User: The surface this nanobody covers on the Phage ABA sandwich domain-containing protein is made of loops and short strands rich in aromatic residues, with a charged helix at one edge.

Target sequence: MNDRELLELAAKAAGLDLRWNEFWKGMYRLSADKVKGEHWDANSLWNPLADDGDALRLAVKLNLIVGAYGSYASVGETYDKQKLAPDVAEFICWHHETRGDQCAALRRAITRAAAEIGKNMGAA

Starting nanobody: EVQLVESGGGLVQAGGSLGLSCSASGLTSTIADMGWYRQAPGKQREFVARISKRGITLYADTVKGRFTISRDNAKNTVYLQMNSLKPEDTAVYYCSSADSYMKNYWGQGTLVTVSS

Predicted structure:
């Protein structure tokens, strides 16, 4: 799954109304307006692969469990707090070696987990 | 309106380095994304790098690790540092920018020639 596919599926999972802009190679808001017609918001670039804040907000939005360890990182779906047995959890676990850029590895793990959720919501 | 002027192109030996800059003028308060495309003779214009107003970068696979894009928002200027240059990098390099509504502007281009 390439980075564009990851970002499109992650946006779908988070319920974000974003579209891929081929010229600028990123996810941006594209709105339709009776007066202005179709217009982009150039200040709306969203990229959890590249931006710590976008990744963190994505993880929060999807209730992901995020683990950061010395040699690896993991991401999974959060504990279901509506159950009476709080030690039961459903996980989609993504392991990523953190050798090198640990923030980039964690951002990618978060985005991949989100994309898998979006993939299971069906085709766009 | 936004006007873009590139500088820094020239002739350089393979393995060498070259820095490009692009200054924006006009209605510069509307500038959002800035970036670089390039066009070799007989080829289609191809994406090189982009940097958002927040500093989020993206590079084409062919230049990743060798080129670095940066910007100075106060000067409305974008830079492209090109290291480990190859003959395949020979092209006219175009600065581009987007306004708030993603209307795209182009510079006139600056020629980079990498000799073997």
């Amino acid at each position: 799954m390439n980075d564009r596919e990851l970002l499109e599926l992650a946006a779908k999972a988070a319920g974000l109304d974003l579209r891929w802009n081929e010229f600028w190679k990123g996810m941006y808001r594209l709105s339709a307006d009776k007066v202005k017609g179709e217009h982009w918001d150039a200040n709306s670039l969203w990229n959890p692969l590249a931006d710590d804040g976008d990744a963190l907000r994505l993880a929060v939005k999807l209730n992901l469990i995020v683990g950061a360890y010395g040699s690896y990182a993991s991401v999974g779906e959060t504990y279901d707090k509506q159950k009476l047995a709080p030690d039961v959890a459903e996980f989609i676990c993504w392991h990523h070696e953190t050798r090198g850029d640990q923030c980039a590895a964690l951002r990618r793990a978060i985005t991949r987990a989100a994309a898998e959720i979006g993939k299971n919501m069906g085709a766009a | 309106e936004v006007q873009l002027v590139e500088s820094g192109g020239g002739l350089v030996q393979a393995g060498g380095s070259l820095g490009l800059s692009c200054s924006a003028s006009g209605l510069t308060s509307t500038i959002a994304d800035m970036g670089w495309y390039r066009q070799a003779p007989g080829k289609q214009r191809e994406f090189v790098a982009r940097i958002s107003k927040r500093g989020i970068t993206l590079y084409a696979d062919t230049v990743k690790g060798r080129f670095t894009i940066s910007r100075d928002n106060a000067k409305n200027t974008v830079y492209l540092q090109m290291n480990s240059l190859k003959p395949e990098d020979t092209a006219v390099y175009y600065c581009s920018s987007a306004d708030s509504y993603m209307k795209n502007y182009w510079g006139q281009g600056t020629l980079v020639t990498v000799s073997s």

How does it sit there?

Reply: Binder CDR3, CDR1 and framework residues gather around target F23, W24 and Y28, while CDR2 runs from target K25 to L45, D51 and D54. Numbering is sequential along each chain, not an antibody scheme. All structures and outcomes here are model predictions, and experiments might disagree.

User: What does L58->Y do in the binder's CDR2?

Reply: It brings a predicted gain. Leucine touches only target K25, whereas tyrosine keeps that contact and reaches target W20. The longer aromatic side chain probably covers more of this surface. This candidate becomes the current lead.

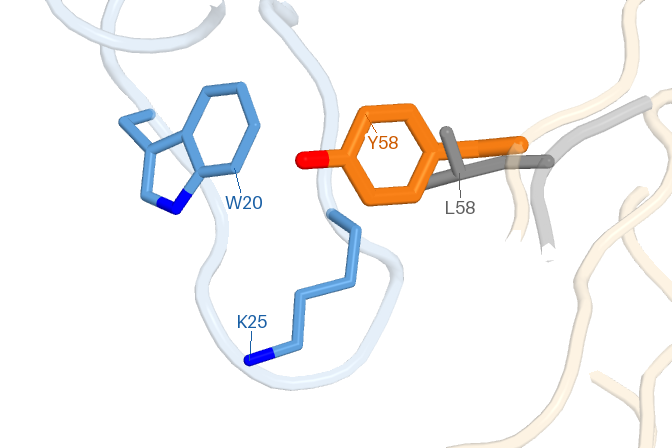
L58->Y beside target W20 and K25, with the old side chain gray, the new one orange and target residues blue. In every panel, a dashed line is a polar contact in that particular model; some don't hold up in repeat predictions, and the text doesn't count them.

User: Next is D99->Q, in CDR3.

Reply: The predicted loss is large. Aspartate only grazes target A42, yet with glutamine the model finds no reliable placement for the nanobody. The contacts don't explain this, though aspartate may help shape the loop. The swap is dropped.

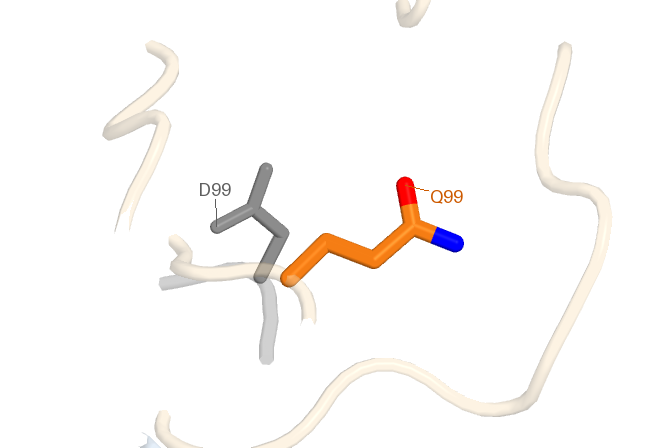
D99->Q, with no target residue near enough to draw.

User: And its neighbor, S100->Y?

Reply: This candidate is predicted to bind more weakly, so serine stays. The backbone hydrogen bond to target A42 survives, and the ring adds contact with target N43. A bulky aromatic may simply be a poor partner for that polar loop residue.

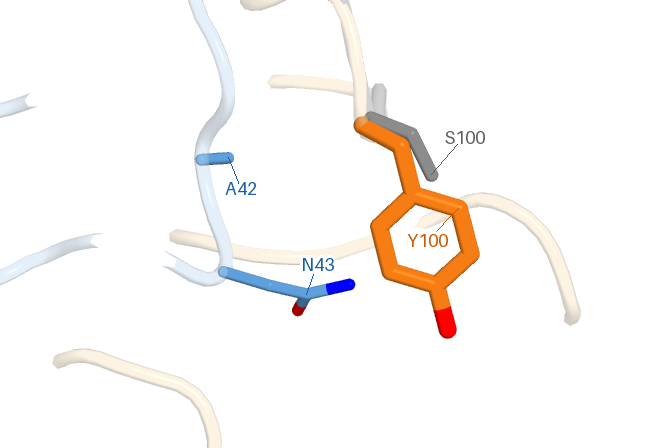
S100->Y with target A42 and N43.

User: How about T57->I + S100->D?

Reply: The modelled interface improves, and both swaps enter the current lead. Binder position 57 in CDR2 just brushes target A50 either way. Aspartate at 100 keeps the backbone bond to target A42 and adds a hydrogen bond to target N43, whose amide suits a carboxylate. That is a plausible cause, but neither swap is tested alone.

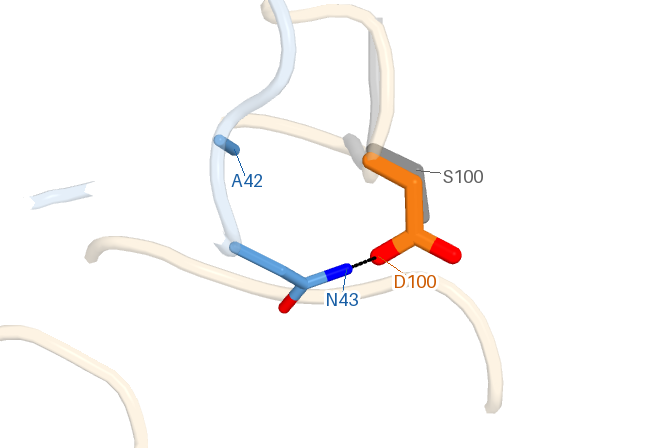
S100->D with target A42 and N43.

User: What happens with K53->Y in CDR2?

Reply: It is predicted to diminish binding sharply and is discarded. Lysine lies at the fringe of target N43, while tyrosine finds no lasting partner. Binder I31 now touches target N43, but binder D100 loses its bond to that residue, and binder M102 loses contact with target N21. The ring seems to disturb its surroundings.

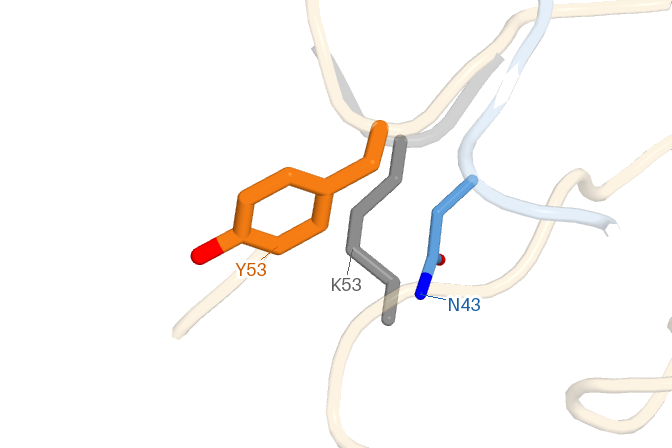
K53->Y near target N43.

User: In CDR1, what about D33->N + G35->F?

Reply: The pair is far less likely to bind, by the model, and neither is kept. Binder D33 rests against target W24 and Y28, hydrogen-bonding to the latter, and G35 skims target W24. After the swaps, no dependable pose emerges. Phenylalanine may not fit where glycine sits, although the asparagine could also contribute.

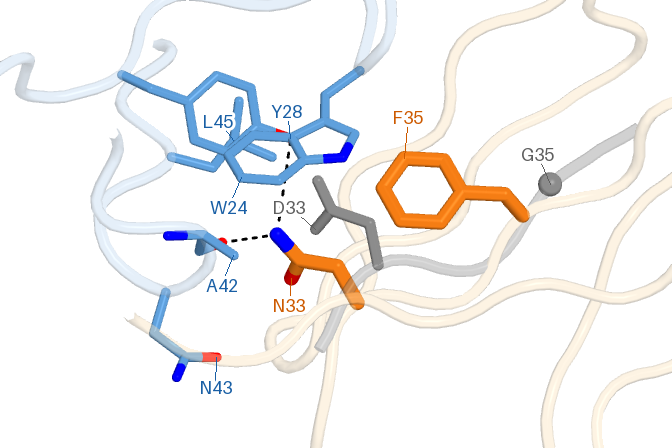
D33->N + G35->F with target W24, Y28, A42, N43 and L45.

User: And D33->L by itself?

Reply: That candidate is predicted to bind more tightly and becomes the current lead. Leucine gives up the hydrogen bond to target Y28, but still lies against it and W24, and adds target A42. Burying a hydrocarbon among these rings probably costs less than burying a charge. Elsewhere, binder A32 settles against target A42 and binder K53 bonds to target N43, while binder S96 leaves target F23.

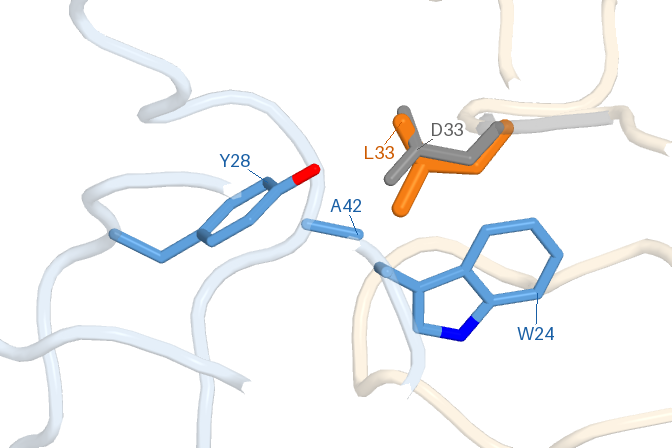
D33->L with target W24, Y28 and A42.

User: What does T30->I do, also in CDR1?

Reply: Predicted binding is essentially unchanged. Neither side chain makes lasting contact with the target, so the added hydrophobic surface apparently has nothing to cover. Threonine stays.

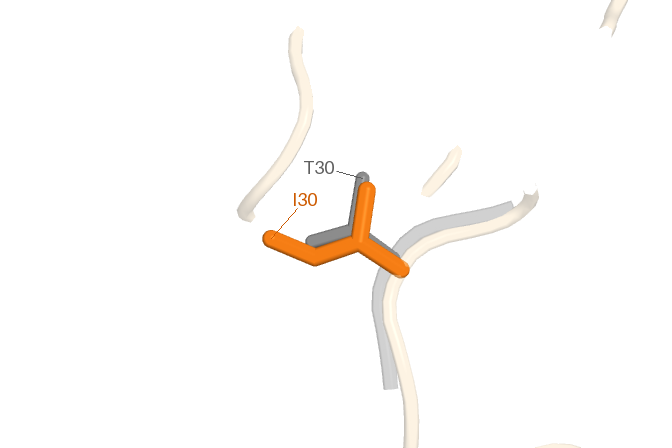
T30->I, with no target residue within drawing range.

User: Then S52->R + A98->L?

Reply: The modelled interface deteriorates severely, and both are dropped. Binder S52 in CDR2 sits just beside target L45, and A98 in CDR3 lies against target W24. With both enlarged, the model cannot settle on a binding arrangement. Crowding is likely, though it could arise at either position.

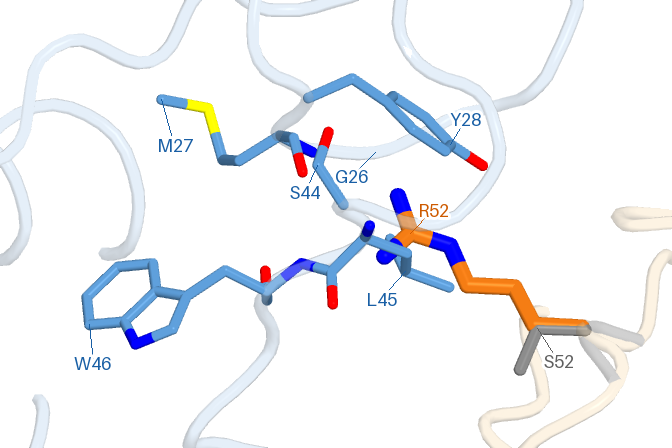
S52->R, laid onto the earlier design's pose, with target G26, M27, Y28, S44, L45 and W46.

User: How does A32->D + A98->S fare?

Reply: It gives a large predicted loss, so both alanines remain. Binder residue 32 trades contact with target A42 for N43, and binder K53 loses its bond to N43. Serine at 98 still touches target W24. Both swaps put polar groups where methyls meet nonpolar surface, which may be costly, but their effects can't be separated.

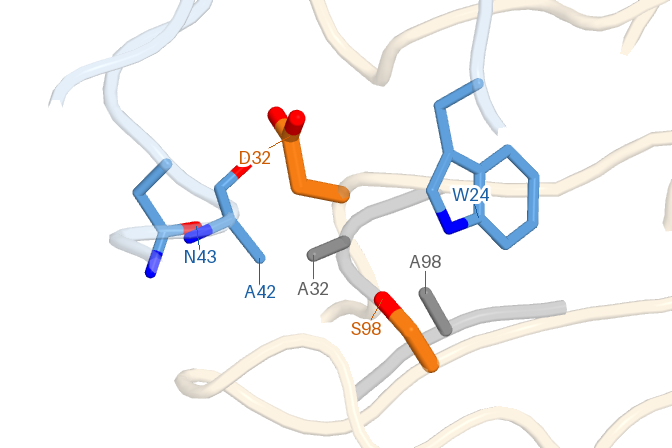
A32->D + A98->S with target W24, A42 and N43.

User: What about S97->G + D100->E in CDR3?

Reply: The prediction hardly moves, and the current lead stands. Binder position 97 stays marginal to target W24. Glutamate keeps the backbone bond to target A42 but not the bond to N43. Binder K53 also lets go of target N43, and binder A32 of target A42. These contacts appear dispensable here, unless glycine compensates.

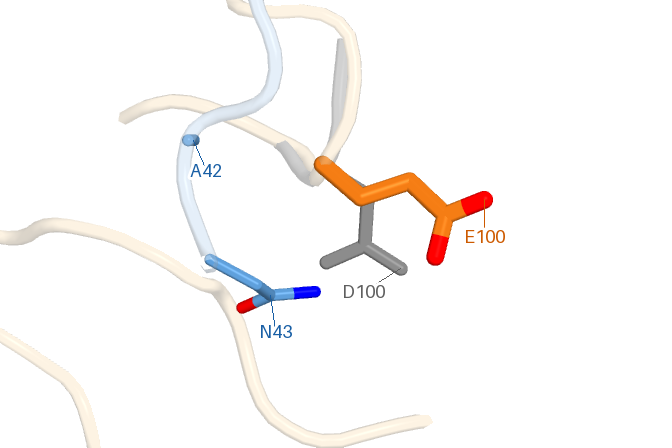
D100->E with target A42 and N43.

User: And G35->S + M102->E?

Reply: This candidate is much less likely to bind, by the model, and is set aside. Binder M102 in CDR3 nestles among target W24, Y28, W40 and A42, with G35 at the edge of W24. The variant has no trustworthy pose. A charge in that aromatic pocket is a likely problem, though losing the glycine may matter too.

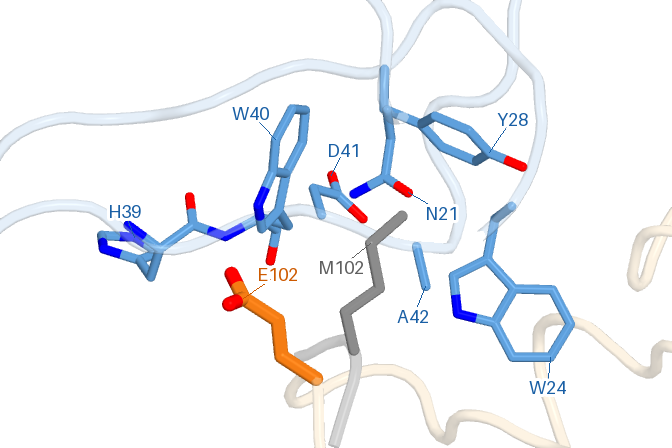
M102->E, laid onto the earlier design's pose, with target N21, W24, Y28, H39, W40, D41 and A42.

User: Back in CDR2, what does R54->K do?

Reply: It makes little predicted difference, and arginine is retained. Binder R54 hydrogen-bonds to the backbone of target L45 and forms salt bridges with target D51 and D54, while lysine holds no steady contact. The bridges may be worth little because they are exposed to water, or because nearby target R57 repels the arginine.

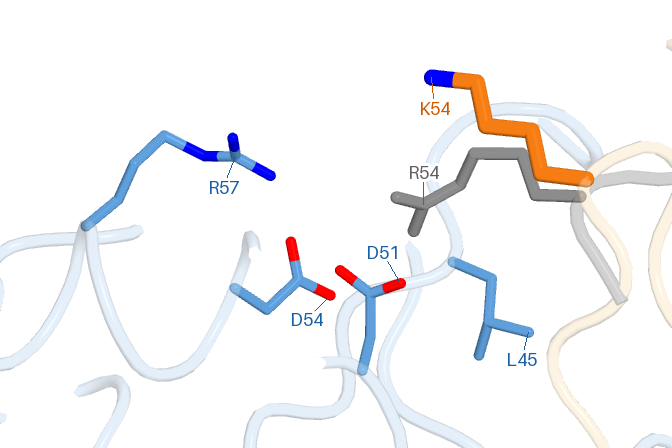
R54->K with target L45, D51, D54 and R57.

User: And A98->T alone?

Reply: Predicted binding stays about level. Threonine lies against target W24 as alanine does, and binder S96 regains contact with target F23. The position evidently accepts a little more bulk, and even a hydroxyl, without benefit. Alanine is kept.

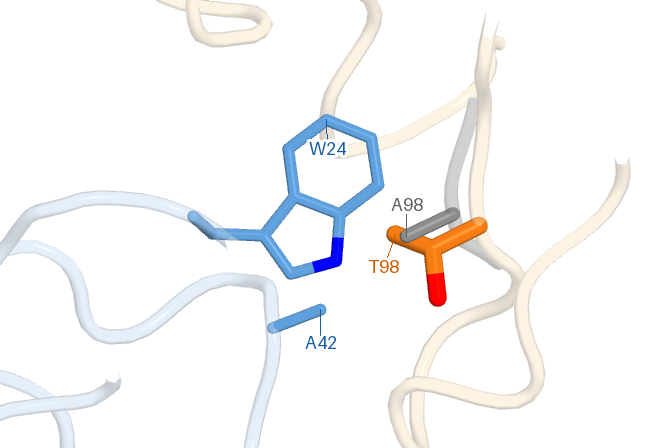
A98->T with target W24 and A42.

User: What comes of R54->T + N104->G?

Reply: The pair is predicted to bind far more weakly and isn't adopted. Threonine loses arginine's links to target L45, D51 and D54. Glycine removes the CDR3 asparagine that touches target F23 and hydrogen-bonds to W24. The nanobody shifts, and its A32 leaves target A42. Since lysine at 54 sheds the same links harmlessly, N104->G is the stronger suspect, but threonine also removes a positive charge.

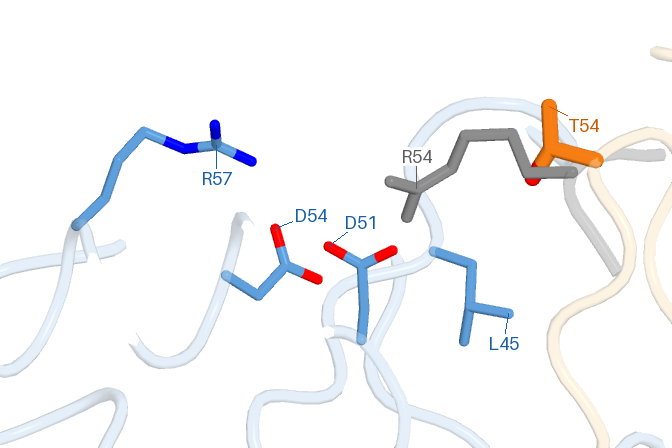
R54->T with target L45, D51, D54 and R57.

User: How about A32->I?

Reply: There is no clear predicted gain or loss, so alanine stays. Isoleucine keeps contact with target A42 and extends to N43, while binder K53 and D100 lose their hydrogen bonds to N43. The changes may offset each other.

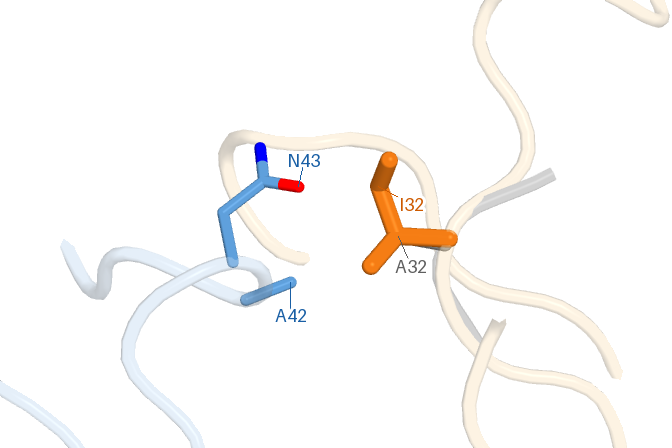
A32->I with target A42 and N43.

User: Which design comes out best overall?

Reply: The one carrying D33->L + T57->I + L58->Y + S100->D. It shows a large predicted gain over the start, and its interface is modelled with confidence.

Final nanobody: EVQLVESGGGLVQAGGSLGLSCSASGLTSTIALMGWYRQAPGKQREFVARISKRGIIYYADTVKGRFTISRDNAKNTVYLQMNSLKPEDTAVYYCSSADDYMKNYWGQGTLVTVSS

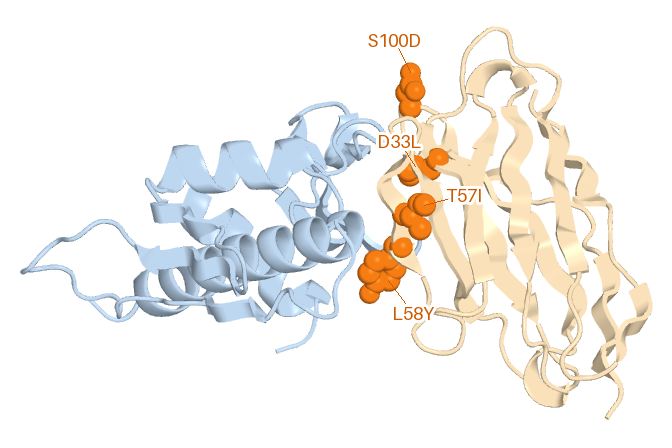
The whole final complex, with the target pale blue, the binder pale orange and side chains differing from the start as orange spheres.

User: So what does this target want from a binder?

Reply: The predictions favor nonpolar cover for its aromatic patch. Binder L33 and M102 meet target W24 and Y28, with small A98 alongside, and an aromatic at 58 spans target W20 and K25. Binder Y37 and W106 flank target F23, and R50 bonds to the backbone of target W24 and K25, though no swap tests those residues.

Among the binder's polar positions, the predictions favor keeping N104 against target W24, along with D99 and K53. Position 100 bonds to target A42 through its backbone and accommodates an acidic side chain, while 54 takes either arginine or lysine.

Avoid tyrosine at binder 53 or 100 and glutamine at 99. On the weaker evidence of paired swaps, also avoid enlarging G35, adding bulk at 52 and 98 together, or placing an acid at 32 or 102.